Side-chain edits in an antibody Fv against a halobacterial zinc finger protein

The surface covered by the starting antibody Fv ran from the cysteine-bearing loops of its target, a small CPxCG-related zinc finger protein from Halobacteria, across an exposed tryptophan to a loop rich in glycine and proline. All structures and binding outcomes described here were estimated by computation, and none was measured.

Target sequence: MECPDCGEPYVSREVGPGRPPSTPLANAILDTEQGEEVILHRQCWTCGWSEDRHIEVAAIETEHGDPEIVDRQQRLSELVGLLEGTEDTETLESVLQYVRQQQSEGGSVPPSLEEDP

Starting design: VH: EVQLQQSGAELVKPGASVKLSCKASGYDFTKSPTYWVKQRPGQGPEWIGEIFPRSDRIKFNEKFKSKATLTVDKSSSTAYIQLSSLTSEDSAVYYCSSELYDDEDNRVTSYWGQGTTLTVSS VL: DVVMTQTPKFLLVSAGDRVTITCKASQSVHFDLAWYQQKPGQSPKLLIYYNSRRYTGVPDRFTGSGYGTDFTFTISAVQAEDLAVYFCQQRYGGRITFGGGTKLEIK

The predicted pose of the binder on its target:
Amino acid sequence: MECPDCGEPYVSREVGPGRPPSTPLANAILDTEQGEEVILHRQCWTCGWSEDRHIEVAAIETEHGDPEIVDRQQRLSELVGLLEGTEDTETLESVLQYVRQQQSEGGSVPPSLEEDP
Amino acid sequence: EVQLQQSGAELVKPGASVKLSCKASGYDFTKSPTYWVKQRPGQGPEWIGEIFPRSDRIKFNEKFKSKATLTVDKSSSTAYIQLSSLTSEDSAVYYCSSELYDDEDNRVTSYWGQGTTLTVSS
Amino acid sequence: DVVMTQTPKFLLVSAGDRVTITCKASQSVHFDLAWYQQKPGQSPKLLIYYNSRRYTGVPDRFTGSGYGTDFTFTISAVQAEDLAVYFCQQRYGGRITFGGGTKLEIK
């Protein structure tokens, strides 16, 4: 992802605390107990911009023996992996906005996903 | 053939100021930081601070905040450190260094100048 | 600031010996530890960064390990050209501090 201040691509990412470089954010979240934080540190080597994001894991709910819960967990893991691979901030912002809208409106399909090419 | 070429040795009297230079070549000076290190004989290095030429951001070791001033001249790809109110404690070798980050494989490439010896003597 | 305590301060060894140098940080520096070699009269050279990743061109006999606060640097079979001062460097949170150094001499 590009630096928000200078636009250069030389931005390192560290997911902490206590994790190797390049640890996927999804793995960090799943390894974190409910109520604990994941720290995402990003640093631009060109202009010196840096950012710490403190991500609190509010809930991780797993129920054994329910195929729908397993399927939900698998879809969530896939979504996080896709989001971590997405460098376009506008795309990430669109996904965030759509998910927030759906949670307040009871789960309607996103407008971008409803349209046929 | 990245090079950081530092200015020559300096012999100065206590109380004076001195400005040391570090000229970069072989890379885009504005896309990486330049930092400065002080090293006295027989001792480990001390980080003085770093400057990001693209943004003019400076990060300082608080120990050196009143002693050192970091600047850049982008047109000549040159970083400067000015040391003020010199004492014998300022006698050391001063290094500049730069690090280039490759975001594709998280690789860092490190370059160092040859060092400038500063002697403060009465 | 993070204080890096490096031990030992001096090693005298024979060629072929295994060398171990330790750095301890006063607080966690995660994966932001590097090891440098400085031969007499020369500028420092980076050997290891991200705790264990070997810099380009560095021979396999140089290794780094550790995480958080406790770090180890090893030369598996010391050679005559390894005569140098070695020091660790941390940069977690954007502020840099160095260990005091270890002078390695070879009999």

Binder residues are marked HC (heavy chain) or LC (light chain), and unmarked residues belong to the target. Numbering is sequential along each chain. At the outset, HC CDR-H2 covered the cysteine loops around C6 and C47, CDR-H3 lay over Y10 to S12 and W45, and the LC met G18 to P21. Each variant was made from, and compared with, the best design so far, termed the working design.

(1) The first variant was HC S55D + LC H30R. HC S55, in CDR-H2, had packed against C47 and hydrogen-bonded to its backbone, while LC H30, in CDR-L1, had only grazed E14 and G18. Prediction placed the variant below the working design, and it was set aside. No reliable pose emerged. An aspartate may have been unwelcome near the acidic D5 and E8, but the two edits were not separated.

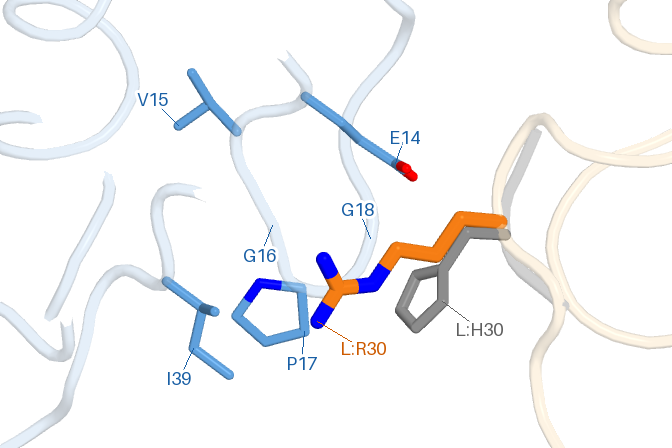
LC H30R near target E14, G18 and I39, with the variant laid onto the earlier pose and the old side chain in gray, the new in orange and target residues in blue. Each close-up shows one of several predicted models, with close polar atoms joined by dashes; the discussion ignores those that don't recur across predictions.

(2) In HC D103F + LC H30V + LC F31W + LC R53L, the CDR-H3 aspartate had rested on P9 and Y10, and the CDR-L1 phenylalanine on R19 to P21. The histidine had made only glancing contact, and the CDR-L2 arginine none that persisted. Predicted affinity increased, and this became the working design. HC F103 covered Y10, V11 and S12, and LC W31 occupied a different patch, formed by G16, P17, I39 and H41. LC V30 brushed I39, and LC L53 brushed P21. Aromatic rings on these uncharged surfaces plausibly buried more nonpolar area, although no single edit could be credited.

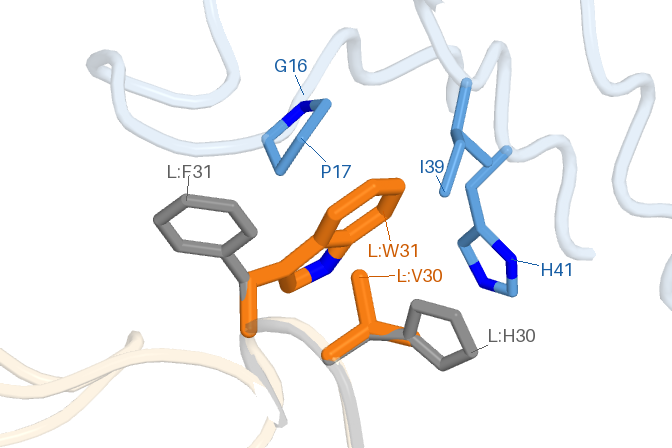
LC F31W and LC H30V beside target G16, P17, I39 and H41, with the old binder laid onto the new pose.

(3) LC Y50Q replaced a CDR-L2 tyrosine that had hydrogen-bonded to E14 and packed against E14 and P21. The binder was predicted to engage the target about as readily as before, and the edit was not retained. Glutamine preserved the hydrogen bond but lost the packing, suggesting that the ring contributed little.

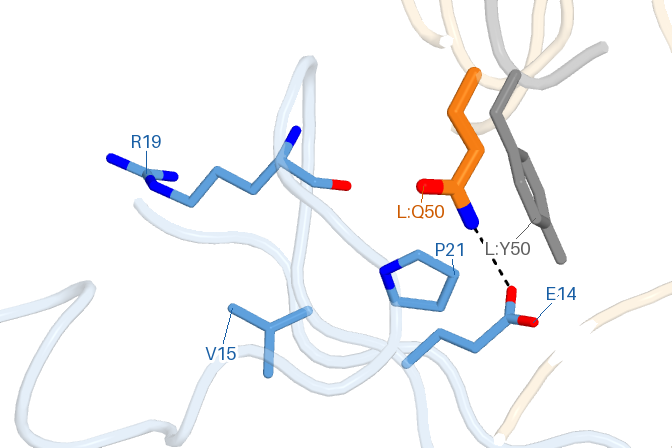
LC Y50Q with target E14, V15, R19 and P21.

(4) HC F52N altered a CDR-H2 residue that had lain across W45, T46, C47 and G48. The computed verdict was a severely impaired binder, and phenylalanine was kept. The variant could not be positioned with confidence. A small polar amide probably could not replace the broad nonpolar face that the ring presented to this loop.

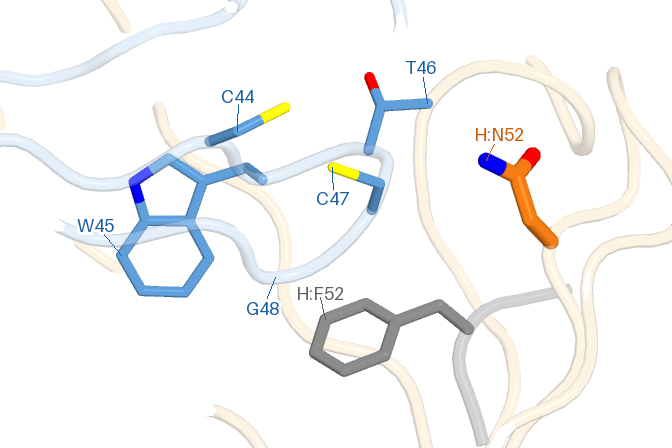
HC F52N with the target segment from C44 to G48.

(5) Next came HC K31I + HC S55Q + HC R57K. The CDR-H1 lysine had packed on and hydrogen-bonded to Y10. The serine had bonded to the T46 backbone, the arginine had formed a salt bridge with D5, and both had touched C47. The result was a better predicted binder, and all three edits were carried forward. HC I31 packed against Y10 and T46, while HC Q55 reached C6, T46 and C47 and hydrogen-bonded to E8. HC K57 retained only the C47 contact. Fuller coverage of the cysteine loops apparently outweighed the lost salt bridge.

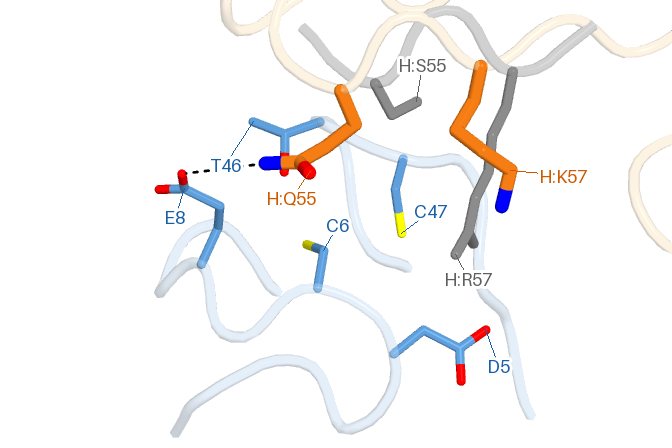
HC S55Q and HC R57K among target D5, C6, E8, T46 and C47.

(6) LC Y92E changed a CDR-L3 tyrosine that had scarcely met D52 and H54. On evaluation, the variant was expected to bind more strongly than the working design, which it replaced. Its local contacts did not explain this, since the glutamate lay near the like-charged D52. Adjustments elsewhere may have contributed: HC K57 gained a hydrogen bond to the C47 backbone and HC N106 one to S22, while LC Y50 exchanged its E14 and P21 contacts for a backbone bond with G18.

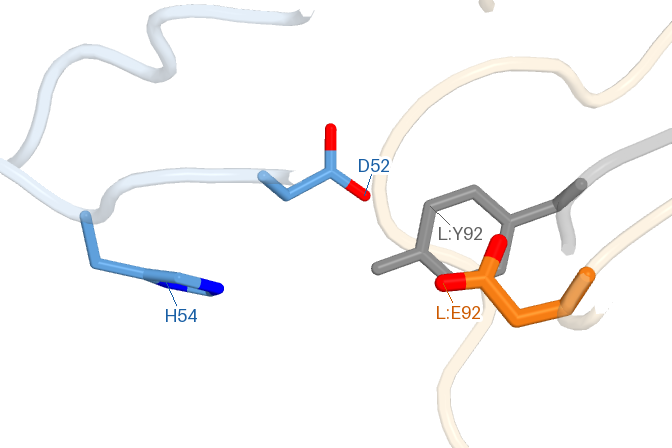
LC Y92E beside target D52 and H54.

(7) HC F52L + HC R54A + HC K57S + LC N51K altered CDR-H2 and CDR-L2. HC F52 had covered W45 to G48, and HC R54 had packed on E8, Y10 and T46, with a salt bridge to E8. HC K57 had held C47, and LC N51 had touched P17. Prediction put the variant far below the working design, and it was discarded. No dependable pose was obtained. Shrinking three CDR-H2 side chains probably removed much of the grip on the cysteine loops, though the LC edit may have shared responsibility.

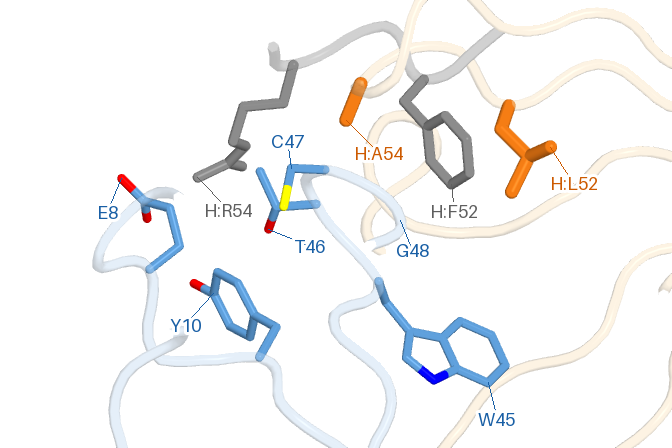
HC R54A and HC F52L with target E8, Y10 and W45 to G48.

(8) HC Q55S + HC K57R + LC W31F restored three starting residues. The glutamine had contacted C6, E8, T46 and C47, the lysine C47, and the tryptophan E14 to P17, I39 and H41. Modelled affinity fell sharply, and the working design stood. HC S55 held only C47, and LC F31 no longer reached P17. HC R57 regained the D5 salt bridge, but this evidently did not offset what was lost, probably the packing of the larger side chains.

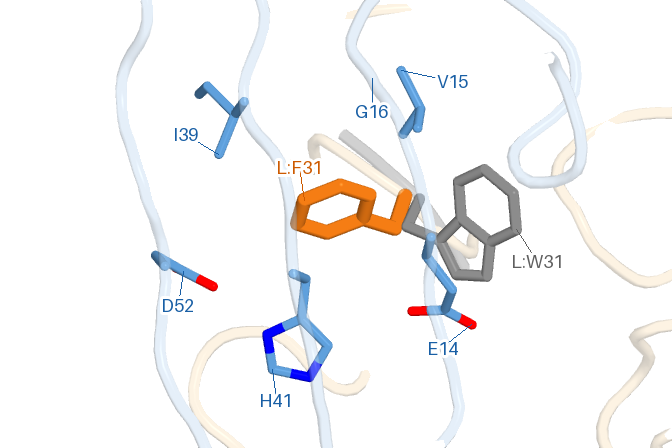
LC W31F among target E14, V15, G16, I39 and H41, with the old binder laid onto the new pose.

(9) In HC Y101L + LC V30H, the CDR-H3 tyrosine had packed against S12 and W45 and hydrogen-bonded to E14, and the valine had touched I39 and H54. The binder was now predicted to engage the target much less readily, and both edits were dropped. HC L101 kept both packing partners without the hydrogen bond, and LC H30 touched only I39. Leucine may have fitted W45 less well than a flat ring, or the bulkier histidine may have disturbed its neighbour LC W31, which lost P17.

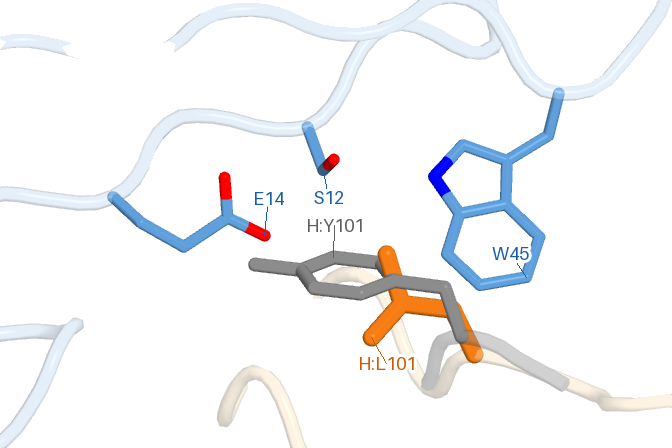
HC Y101L with target S12, E14 and W45.

(10) LC W31Y singled out the tryptophan spanning E14 to P17, I39 and H41. The modelled verdict was an impaired binder, so tryptophan remained. Tyrosine packed against H41 alone, which suggested that this patch needed the breadth of the two-ring indole and that aromatic character was not enough.

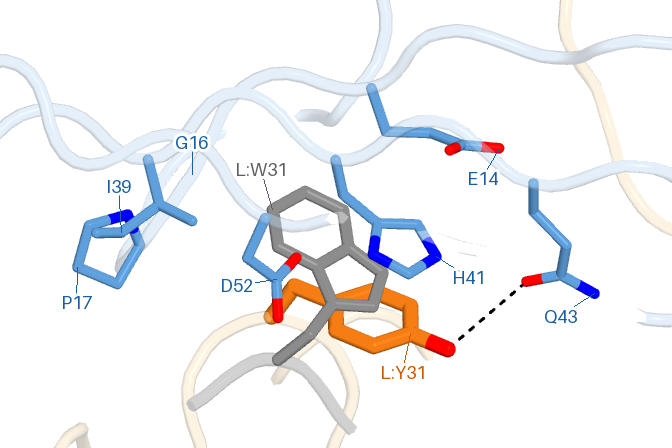
LC W31Y with target E14, G16, P17, I39 and H41.

(11) HC E99L + HC Y101R + LC L53D replaced a CDR-H3 glutamate at the fringe of W45, the tyrosine contacting S12, E14 and W45, and a leucine lying on G18 and R19. The outcome was a worse predicted binder, which was not pursued. The pose shifted, leaving HC L99 without stable contact. HC R101 still packed on S12 and W45 but formed no salt bridge with E14, and LC D53 traded its packing for a hydrogen bond to S22. The new charges may have cost more to bury than they returned.

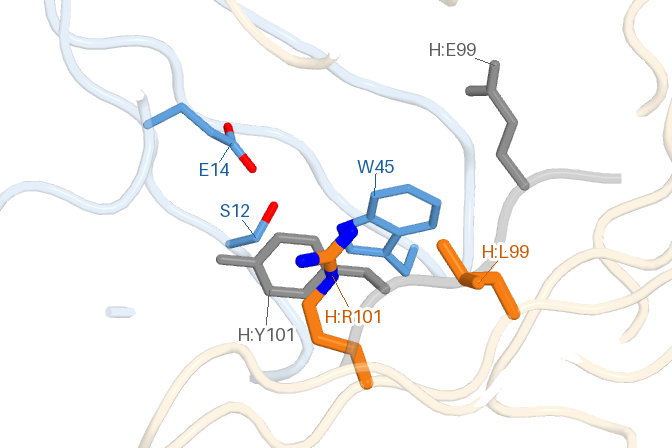
HC Y101R and HC E99L near target S12, E14 and W45.

(12) In HC I31Q + HC D105Q + HC R107W, the isoleucine had bridged Y10 and T46. In CDR-H3, the aspartate had skimmed P21 and S22, and the arginine had lacked a stable partner. The variant was computed to bind far more weakly than the working design and was rejected. HC Q31 lost T46, HC Q105 only brushed S22, and HC W107 found no lasting contact. HC Q55 also lost T46, and LC W31 lost E14 and V15, so packing seemed to have loosened in both chains.

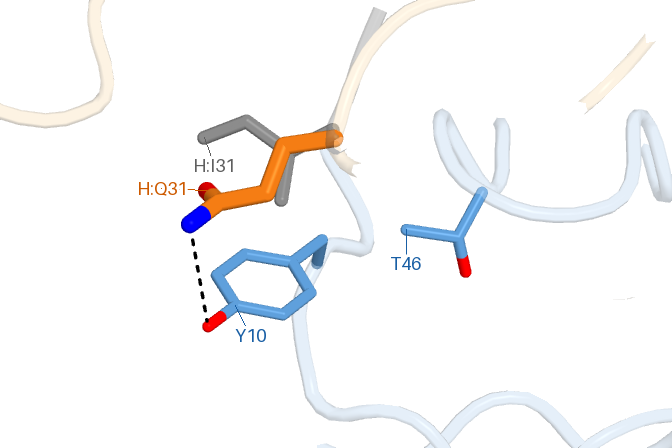
HC I31Q with target Y10 and T46.

(13) HC Y101F + LC Y50Q changed two tyrosines. The first had packed on S12 and W45 and bonded to E14, and the second had made a backbone hydrogen bond with G18. Prediction placed the variant above the working design, and both edits were adopted. HC F101 kept the ring packing, while HC N106 took over the hydrogen bond to E14, so the hydroxyl appeared dispensable. LC Q50 added packing on P17 and a further bond to the G18 backbone. LC Y50Q had been neutral in variant 3, but on a different background, so either edit could have supplied the gain.

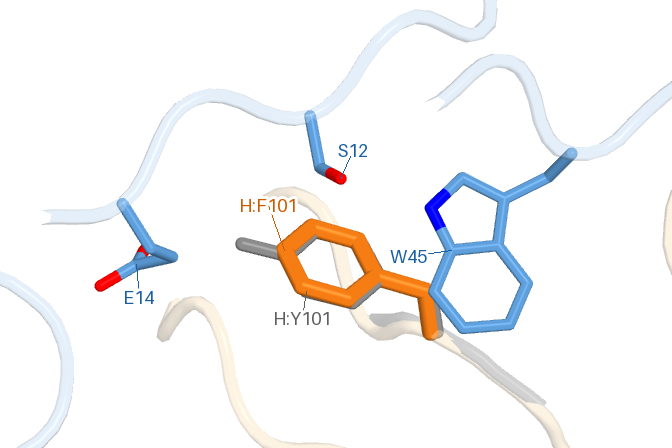
HC Y101F with target S12, E14 and W45.

(14) HC I31L + HC Q55S + HC F101L replaced the isoleucine on Y10 and T46, the glutamine contacting C6, E8, T46 and C47, and the phenylalanine on S12 and W45. Predicted affinity decreased, and the working design was unchanged. HC L31 lost T46. HC S55 bonded to the T46 backbone and touched C47 but reached neither C6 nor E8, and HC L101 kept its partners. Thinner coverage of the cysteine loops was a likely contributor, as in variant 8.

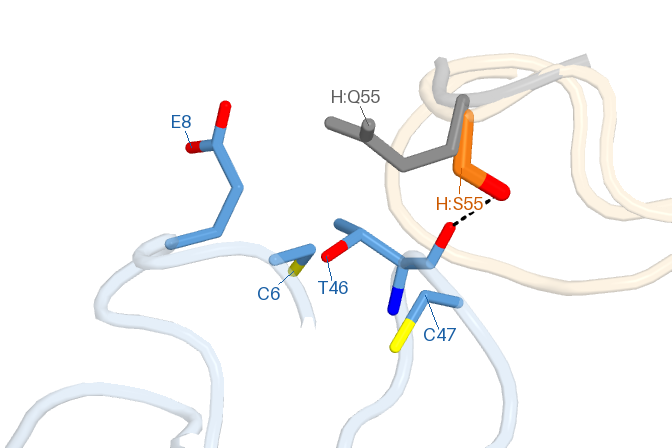
HC Q55S among target C6, E8, T46 and C47.

The best design overall was variant 13, which had a confidently modelled interface and was predicted to bind far better than the start. It carried HC K31I + S55Q + R57K + Y101F + D103F and LC H30V + F31W + Y50Q + R53L + Y92E.

Final design: VH: EVQLQQSGAELVKPGASVKLSCKASGYDFTISPTYWVKQRPGQGPEWIGEIFPRQDKIKFNEKFKSKATLTVDKSSSTAYIQLSSLTSEDSAVYYCSSELFDFEDNRVTSYWGQGTTLTVSS VL: DVVMTQTPKFLLVSAGDRVTITCKASQSVVWDLAWYQQKPGQSPKLLIYQNSLRYTGVPDRFTGSGYGTDFTFTISAVQAEDLAVYFCQQREGGRITFGGGTKLEIK

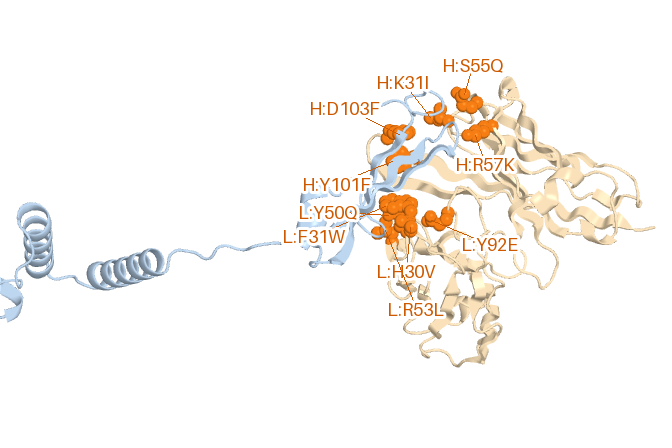
The whole final complex, with the target in pale blue, the binder in pale orange and side chains that differ from the start as orange spheres.

The predictions favored broad packing over three adjoining surfaces. On the cysteine loops, they favored phenylalanine at HC 52 across W45 to G48, supported by a branched nonpolar residue at HC 31 that reached T46 and by long hydrogen-bonding side chains at HC 54 and HC 55 that reached E8. Over Y10 to S12 and W45, they favored aromatic rings at HC 101 and HC 103. On the patch comprising E14 to P17, I39 and H41, they favored tryptophan at LC 31, with a small nonpolar neighbour at LC 30. Of these preferences, only HC F52 and LC W31 were isolated by single edits. Glutamate at LC 92 was also favored on its own, for no evident local reason, and the D5 salt bridge appeared expendable. The changes to avoid were smaller side chains at HC 52 or LC 31 and, on the weaker evidence of combined edits, shortened CDR-H2 side chains or loss of the ring at HC 101.